The target is a 3'-5' exonuclease from Fusobacteriaceae, possibly a single domain of the full protein. Its site spans a strand, a helical stretch with adjoining loops, and a loop nearer the C-terminus, mixing hydrophobic and charged side chains.

Target sequence: MKLLFIDTETGGTNEKENSLLSIALICWENKKNLDKAEFFVKEEEYNVTEIAMKINQLDLEIIKKIGLEKQEVVKKINEFIKKNFTNEKAILCGHNVNFDIKFLKELYSEVGKDYEEFISYRSLDTASIFRFFSIAGKFNGKEINSLDDAIKYFNLSFDNRHTAMGDIEKTVEVFNKLIDSSK

The binder is a 126-residue nanobody, numbered sequentially along its chain rather than by an antibody scheme.

Starting nanobody: QVQLQESGGGLVQAGGSLRLSCAASGSISGAIALGWYRQAPGKEREFVAGITRFGTTTYADSVKGRFTISRDNAKNTVYLQMNSLKPEDTAVYYCAVFDVYSRRGGGTGAAITTYWGQGTQVTVSS

All structures and binding effects here come from computation, not measurement. Each candidate edits the nanobody and is compared with the running best, initially the starting design.

## Candidate 1

The edits are isoleucine 32 to tyrosine in CDR1 and alanine 110 to asparagine in CDR3. Ile32 grazes target Phe40, and Ala110 brushes target Asn56 and Gln57. Predicted affinity decreases, and no reliable pose emerges. Both replacements are larger and more polar, so crowding or unpaired polar groups may be responsible.

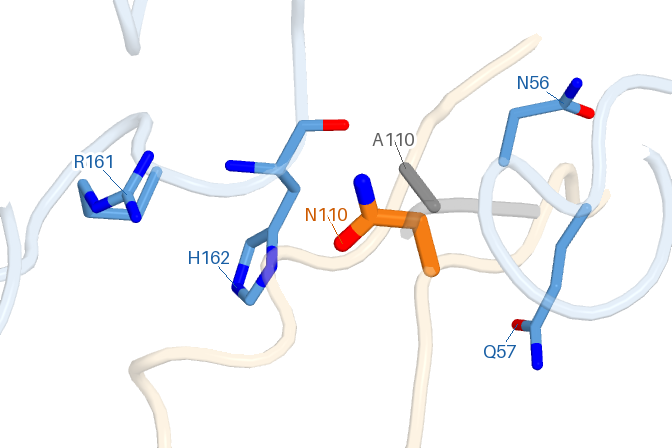
Alanine 110 to asparagine on the earlier pose, near target Asn56, Gln57 and His162, with the old side chain gray, the new one orange and target residues blue. Only one of the repeated predictions is pictured each time, with dashes for its possible hydrogen bonds; only those that persist from model to model count as bonds in the text.

## Candidate 2

CDR3 takes serine 102 to glutamine and isoleucine 112 to leucine. Ser102 has no lasting contact, while Ile112 packs against target Leu58 and Asp59.

Predicted affinity is essentially unchanged, so neither edit is kept. In a shifted pose, Gln102 forms a backbone-to-backbone hydrogen bond with target Gln57 and rests on Asp59, while Leu112 meets target Asp59 and Ile62. Binder Val100 gains contacts with target Phe40, Asp59 and Ile62. The new arrangement seems merely equivalent to the old.

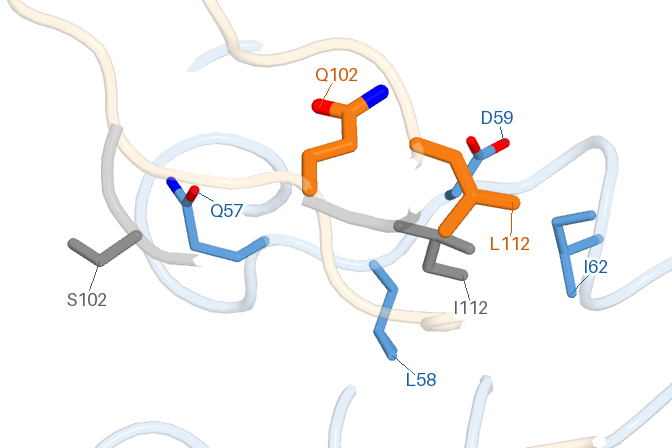
Isoleucine 112 to leucine and serine 102 to glutamine on the new pose, with target Gln57, Leu58, Asp59 and Ile62.

## Candidate 3

Here the edits are arginine 53 to proline in CDR2 and glycine 109 to tyrosine in CDR3. Arg53 forms a salt bridge with target Glu38; Gly109 has no steady partner. The result is a decrease in predicted affinity, with the binding pose uncertain. Proline cannot make that salt bridge, and both edits restrict the backbone, so either could contribute.

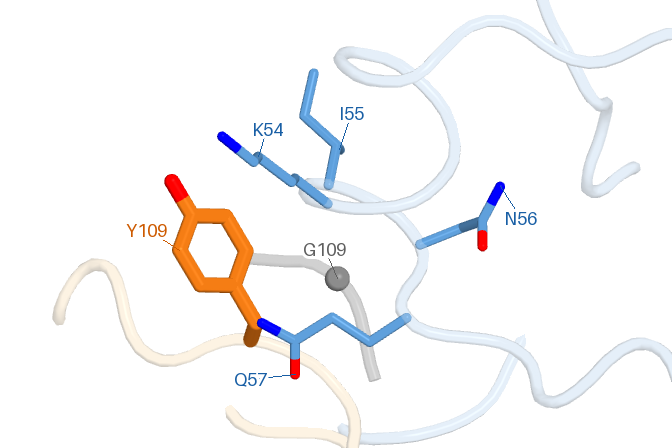
Glycine 109 to tyrosine on the earlier pose, with target Lys54, Ile55, Asn56 and Gln57.

## Candidate 4

This candidate combines threonine 58 to asparagine in CDR2 with valine 100 to leucine, tyrosine 101 to phenylalanine and glycine 106 to threonine in CDR3. Thr58 hydrogen-bonds to the backbone of target Lys65 and lies against Ile66. Val100 touches target Thr163, and the other two have no regular contacts.

Predicted affinity decreases, and the nanobody cannot be placed confidently. Losing threonine's pairing of a hydroxyl with a packing methyl group is one possible cause among several.

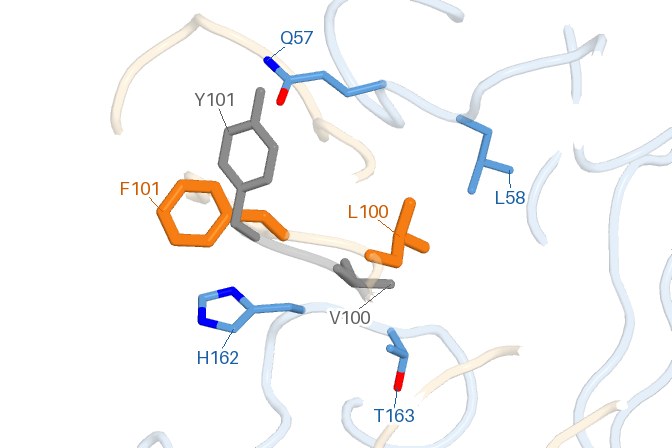
Valine 100 to leucine and tyrosine 101 to phenylalanine on the earlier pose, with target Gln57, Leu58, His162 and Thr163.

## Candidate 5

The edits are isoleucine 32 to tryptophan, threonine 56 to phenylalanine, threonine 57 to valine and alanine 111 to glutamine. In CDR2, Thr56 packs against target Leu68 and Thr57 skims it. Ile32 lightly touches target Phe40, as CDR3's Ala111 does target Gln57.

Again predicted affinity decreases without a dependable pose. The added bulk may not fit, though no single edit can be blamed.

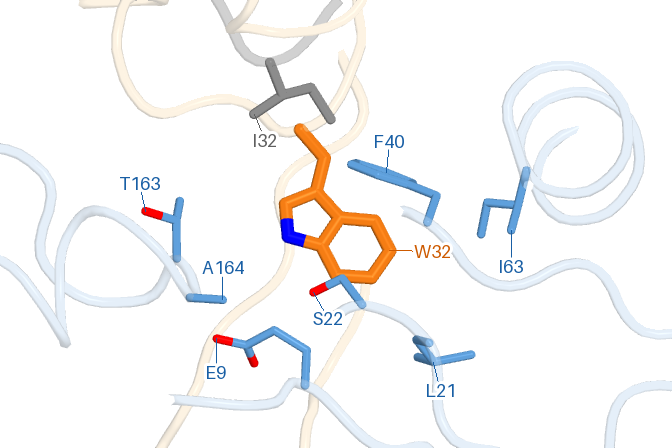
Isoleucine 32 to tryptophan, with target residues including Phe40, Ile63, Thr163 and Ala164.

## Candidate 6

Threonine 52 to leucine in CDR2 comes with arginine 103 to lysine in CDR3. Thr52 sits against target Phe40, and Arg103 against target Gln57. This pair decreases predicted affinity and leaves the pose unresolved. Leucine may be too large for the space, or lysine may poorly imitate arginine's flat, hydrogen-bonding tip despite sharing its charge.

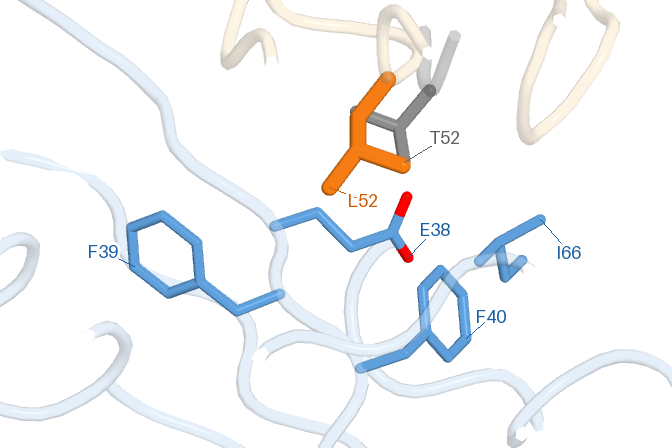
Threonine 52 to leucine, with target Glu38, Phe39, Phe40 and Ile66.

## Candidate 7

CDR3 receives valine 100 to histidine and arginine 103 to histidine, replacing residues that touch target Thr163 and Gln57, respectively. Predicted affinity decreases, with no trustworthy pose. A polar ring may suit neither valine's compact spot nor a position built around arginine's reach.

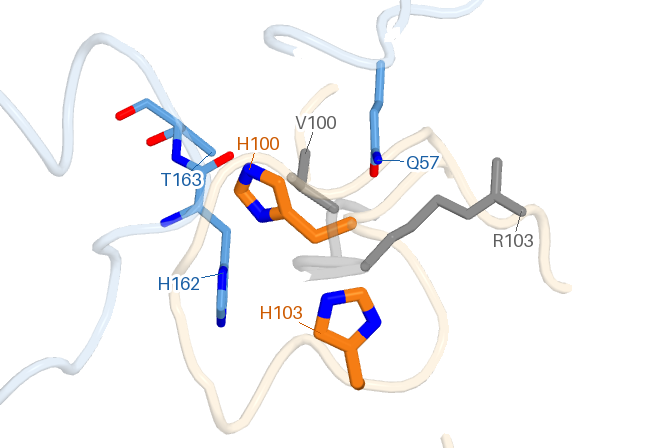
Valine 100 to histidine and arginine 103 to histidine on the earlier pose, with target Gln57, His162 and Thr163.

## Candidate 8

The edits are alanine 110 to glycine and isoleucine 112 to proline. Ala110 brushes target Asn56 and Gln57, and Ile112 rests on target Leu58 and Asp59.

Predicted affinity holds about level, and the starting design remains the running best. Neither new residue keeps a steady contact. The pose shifts, however: binder Phe98 reaches target Ile66, and binder Val100 packs against target Ile62 and hydrogen-bonds to Asp59 through their backbones. These gains may offset the losses.

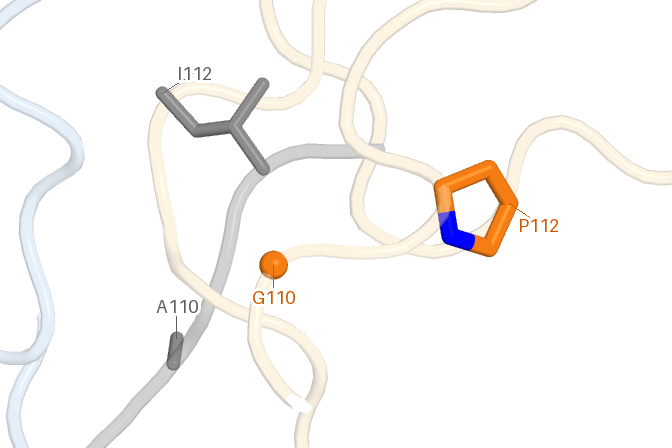
Isoleucine 112 to proline and alanine 110 to glycine on the new pose, with no target residue close enough to draw.

## Candidate 9

CDR2 takes arginine 53 to threonine and phenylalanine 54 to asparagine. Arg53 pairs with target Glu38, while Phe54 covers target Lys36, Glu38 and Met165. A decrease in predicted affinity follows, and no convincing pose is found. These short polar residues remove both a charge pair and a hydrophobic surface, which plausibly weakens the hold on the strand.

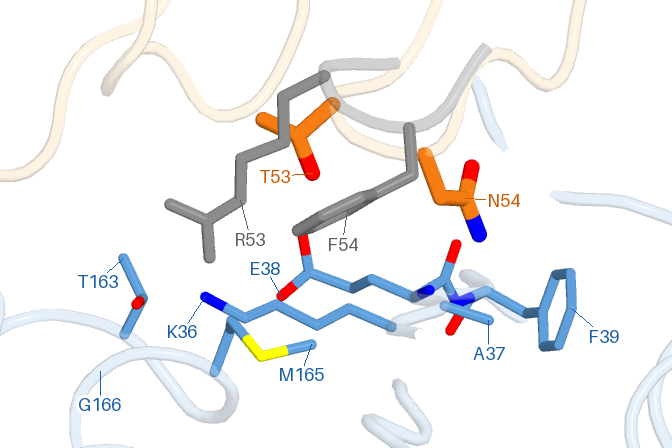
Phenylalanine 54 to asparagine and arginine 53 to threonine on the earlier pose, with target residues including Lys36, Glu38 and Met165.

## Candidate 10

Threonine 56 to valine is paired with alanine 110 to glycine. Thr56 lies against target Leu68, and Ala110 grazes target Asn56 and Gln57.

Predicted affinity increases greatly, making this the running best. Val56 packs against target Phe39 as well as Leu68, while Gly110 only skims target Gln57. Valine keeps threonine's shape but swaps its hydroxyl for a methyl, which should suit those hydrophobic neighbours. Glycine may also help CDR3 settle, and the two effects are not separated.

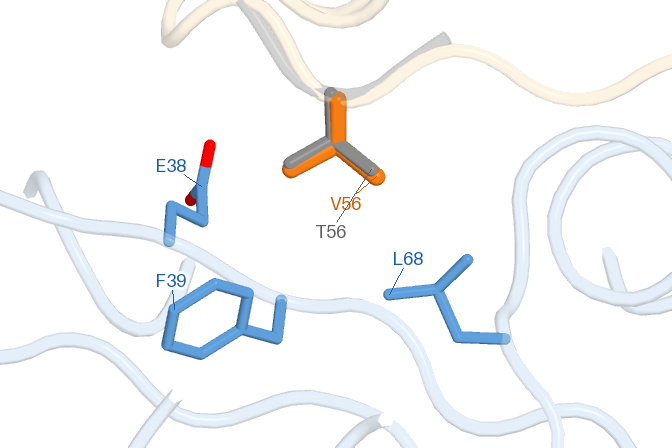
Threonine 56 to valine, with target Glu38, Phe39 and Leu68.

## Candidate 11

The edits are phenylalanine 54 to leucine and tyrosine 101 to arginine. In the running best, Phe54 contacts target Lys36, Ala37, Glu38 and Met165; Tyr101 has no steady contact.

Predicted affinity increases, and both edits carry forward. Leu54 keeps the strand contacts but loses target Met165, and Arg101 finds no lasting partner. An aromatic ring thus appears unnecessary at 54, but the contacts do not explain the gain.

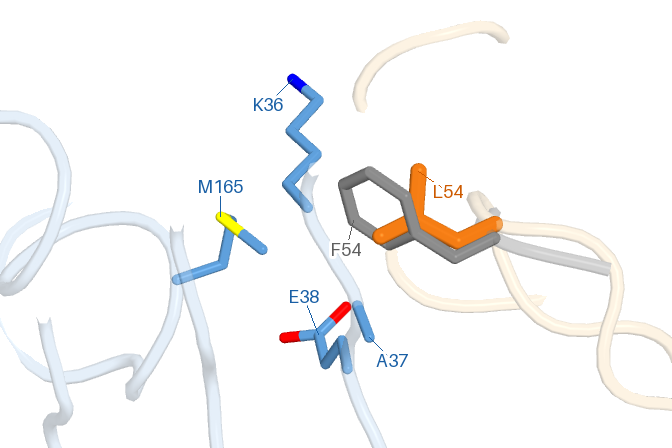
Phenylalanine 54 to leucine, with target Lys36, Ala37, Glu38 and Met165.

## Candidate 12

Glycine 30 to asparagine in CDR1 accompanies alanine 111 to isoleucine. Gly30 makes no regular contact, and Ala111 now brushes target Asp59.

Little changes in predicted affinity, so the running best stands. Asn30 grazes target Asn160 and Ile111 grazes target Gln57, while binder Ile112 loses a contact with target Ile62. The light new touches may simply balance that loss.

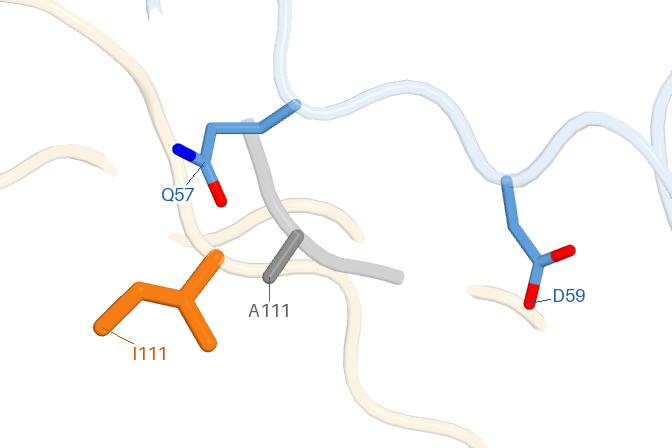
Alanine 111 to isoleucine, with target Gln57 and Asp59.

## Candidate 13

The edits are arginine 104 to glycine and threonine 113 to valine, at CDR3 positions without steady target contacts.

Predicted affinity decreases sharply. Neither replacement engages the target, and the backbone of binder Gly109 even gains a hydrogen bond to target His162, so contacts do not account for the drop. A looser loop or the lost positive charge might.

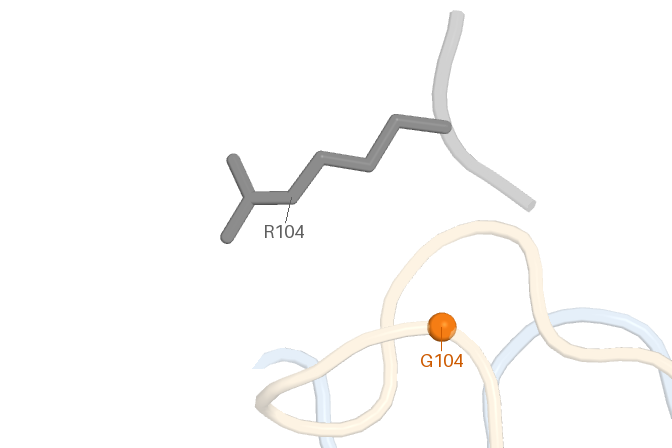
Arginine 104 to glycine on the new pose, with no target residue near enough to draw.

## Candidate 14

This candidate joins serine 29 to lysine and glycine 30 to asparagine in CDR1 with alanine 111 to isoleucine and threonine 113 to valine. Of the old residues, only Ala111 touches the target, lightly, at Asp59.

Predicted affinity increases, and all four edits enter the running best. Ile111 packs against target Gln57 and Asn30 brushes target Asn160, while Lys29 and Val113 make no steady contact. The difference from candidate 12 lies in those last two, suggesting an indirect effect through charge or loop shape. Val113's acceptance here also makes the loss of Arg104 the likelier problem in candidate 13.

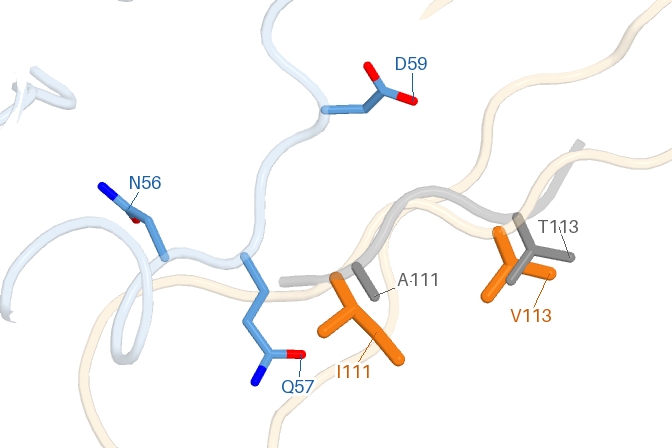
Alanine 111 to isoleucine and threonine 113 to valine, with target Asn56, Gln57 and Asp59.

## Candidate 15

The edits are valine 56 to isoleucine and glycine 110 to tryptophan. Val56 packs against target Phe39 and Leu68, and Gly110 skims target Ile55, Asn56, Gln57 and His162.

There is a large decrease in predicted affinity. The pose shifts: Trp110 reaches target Glu9 and Met53, binder Thr52 gains target Ile66, and Ile56 keeps target Leu68 but loses Phe39. The extra bulk probably displaces the nanobody from a better fit, though either edit could be responsible.

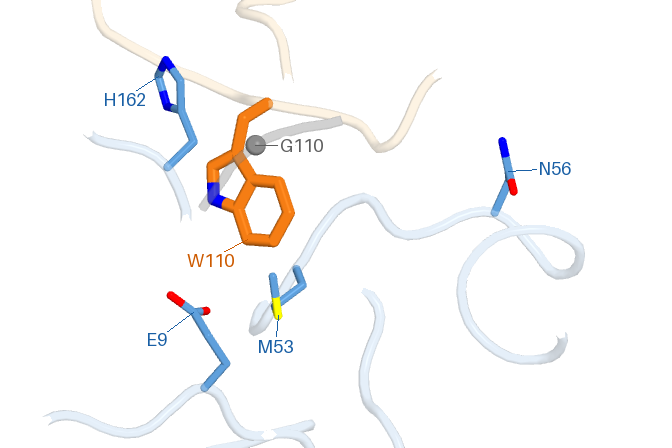
Glycine 110 to tryptophan, with target Glu9, Met53, Asn56 and His162.

## Candidate 16

Arginine 53 to phenylalanine comes with phenylalanine 98 to isoleucine, glycine 106 to aspartate and isoleucine 111 to tyrosine in CDR3. Besides its salt bridge to target Glu38, Arg53 now hydrogen-bonds to target Asn160 and Thr163 and lies along Met165. Phe98 contacts target Ile62, Ile111 contacts target Gln57, and Gly106 has no steady partner.

Predicted affinity decreases steeply, and no reliable pose remains. Phenylalanine cannot reproduce arginine's polar network, a likely cost, although the other edits may add to it.

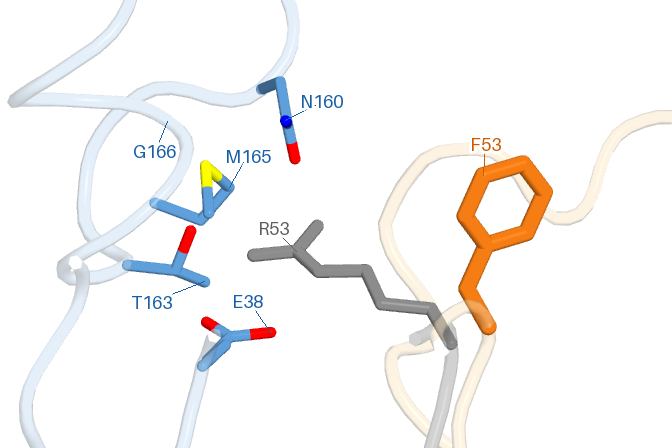
Arginine 53 to phenylalanine on the earlier pose, with target Glu38, Asn160, Thr163 and Met165.

## What the predictions favor

The overall best is candidate 14, which includes the edits from candidates 10 and 11. Its modelled interface is confident, and its predicted affinity is far above that of the start.

Final nanobody: QVQLQESGGGLVQAGGSLRLSCAASGSIKNAIALGWYRQAPGKEREFVAGITRLGVTTYADSVKGRFTISRDNAKNTVYLQMNSLKPEDTAVYYCAVFDVRSRRGGGTGGIIVTYWGQGTQVTVSS

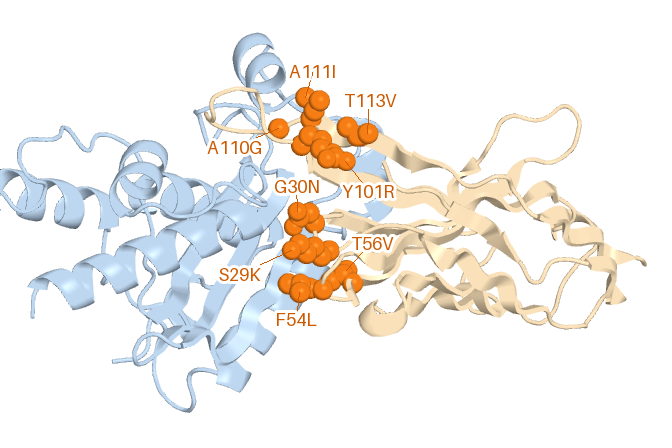
The final complex, with the target pale blue, the binder pale orange and side chains that differ from the start as orange spheres.

In CDR2, the predictions favor arginine at 53, linking target Glu38, Asn160 and Thr163. Around it they favor modest hydrophobic side chains: Leu54 on the target strand and Val56 against target Phe39 and Leu68. Binder Thr52 and Ile32 meet target Phe40, while binder Thr58, Ala33 and framework Phe47 hold target Lys65 and Ile66.

In CDR3, Phe98, Ile111 and Ile112 supply nonpolar packing along target Gln57 to Ile62, and compact Val100 meets target Thr163. Binder Arg103 hydrogen-bonds to the backbone of target Lys54 and Ile55, and the backbones of binder Gly107 and Gly109 bond to target His162. A small residue at 110 appears to suit this close approach.

The predictions argue against aromatic rings at 32, anything larger than valine at 56, bulk at 109 or 110, and replacing arginine at 53, 103 or 104, even though Arg104 has no steady contact. Each warning rests on edits made in combination, so it is a lead for single-edit testing.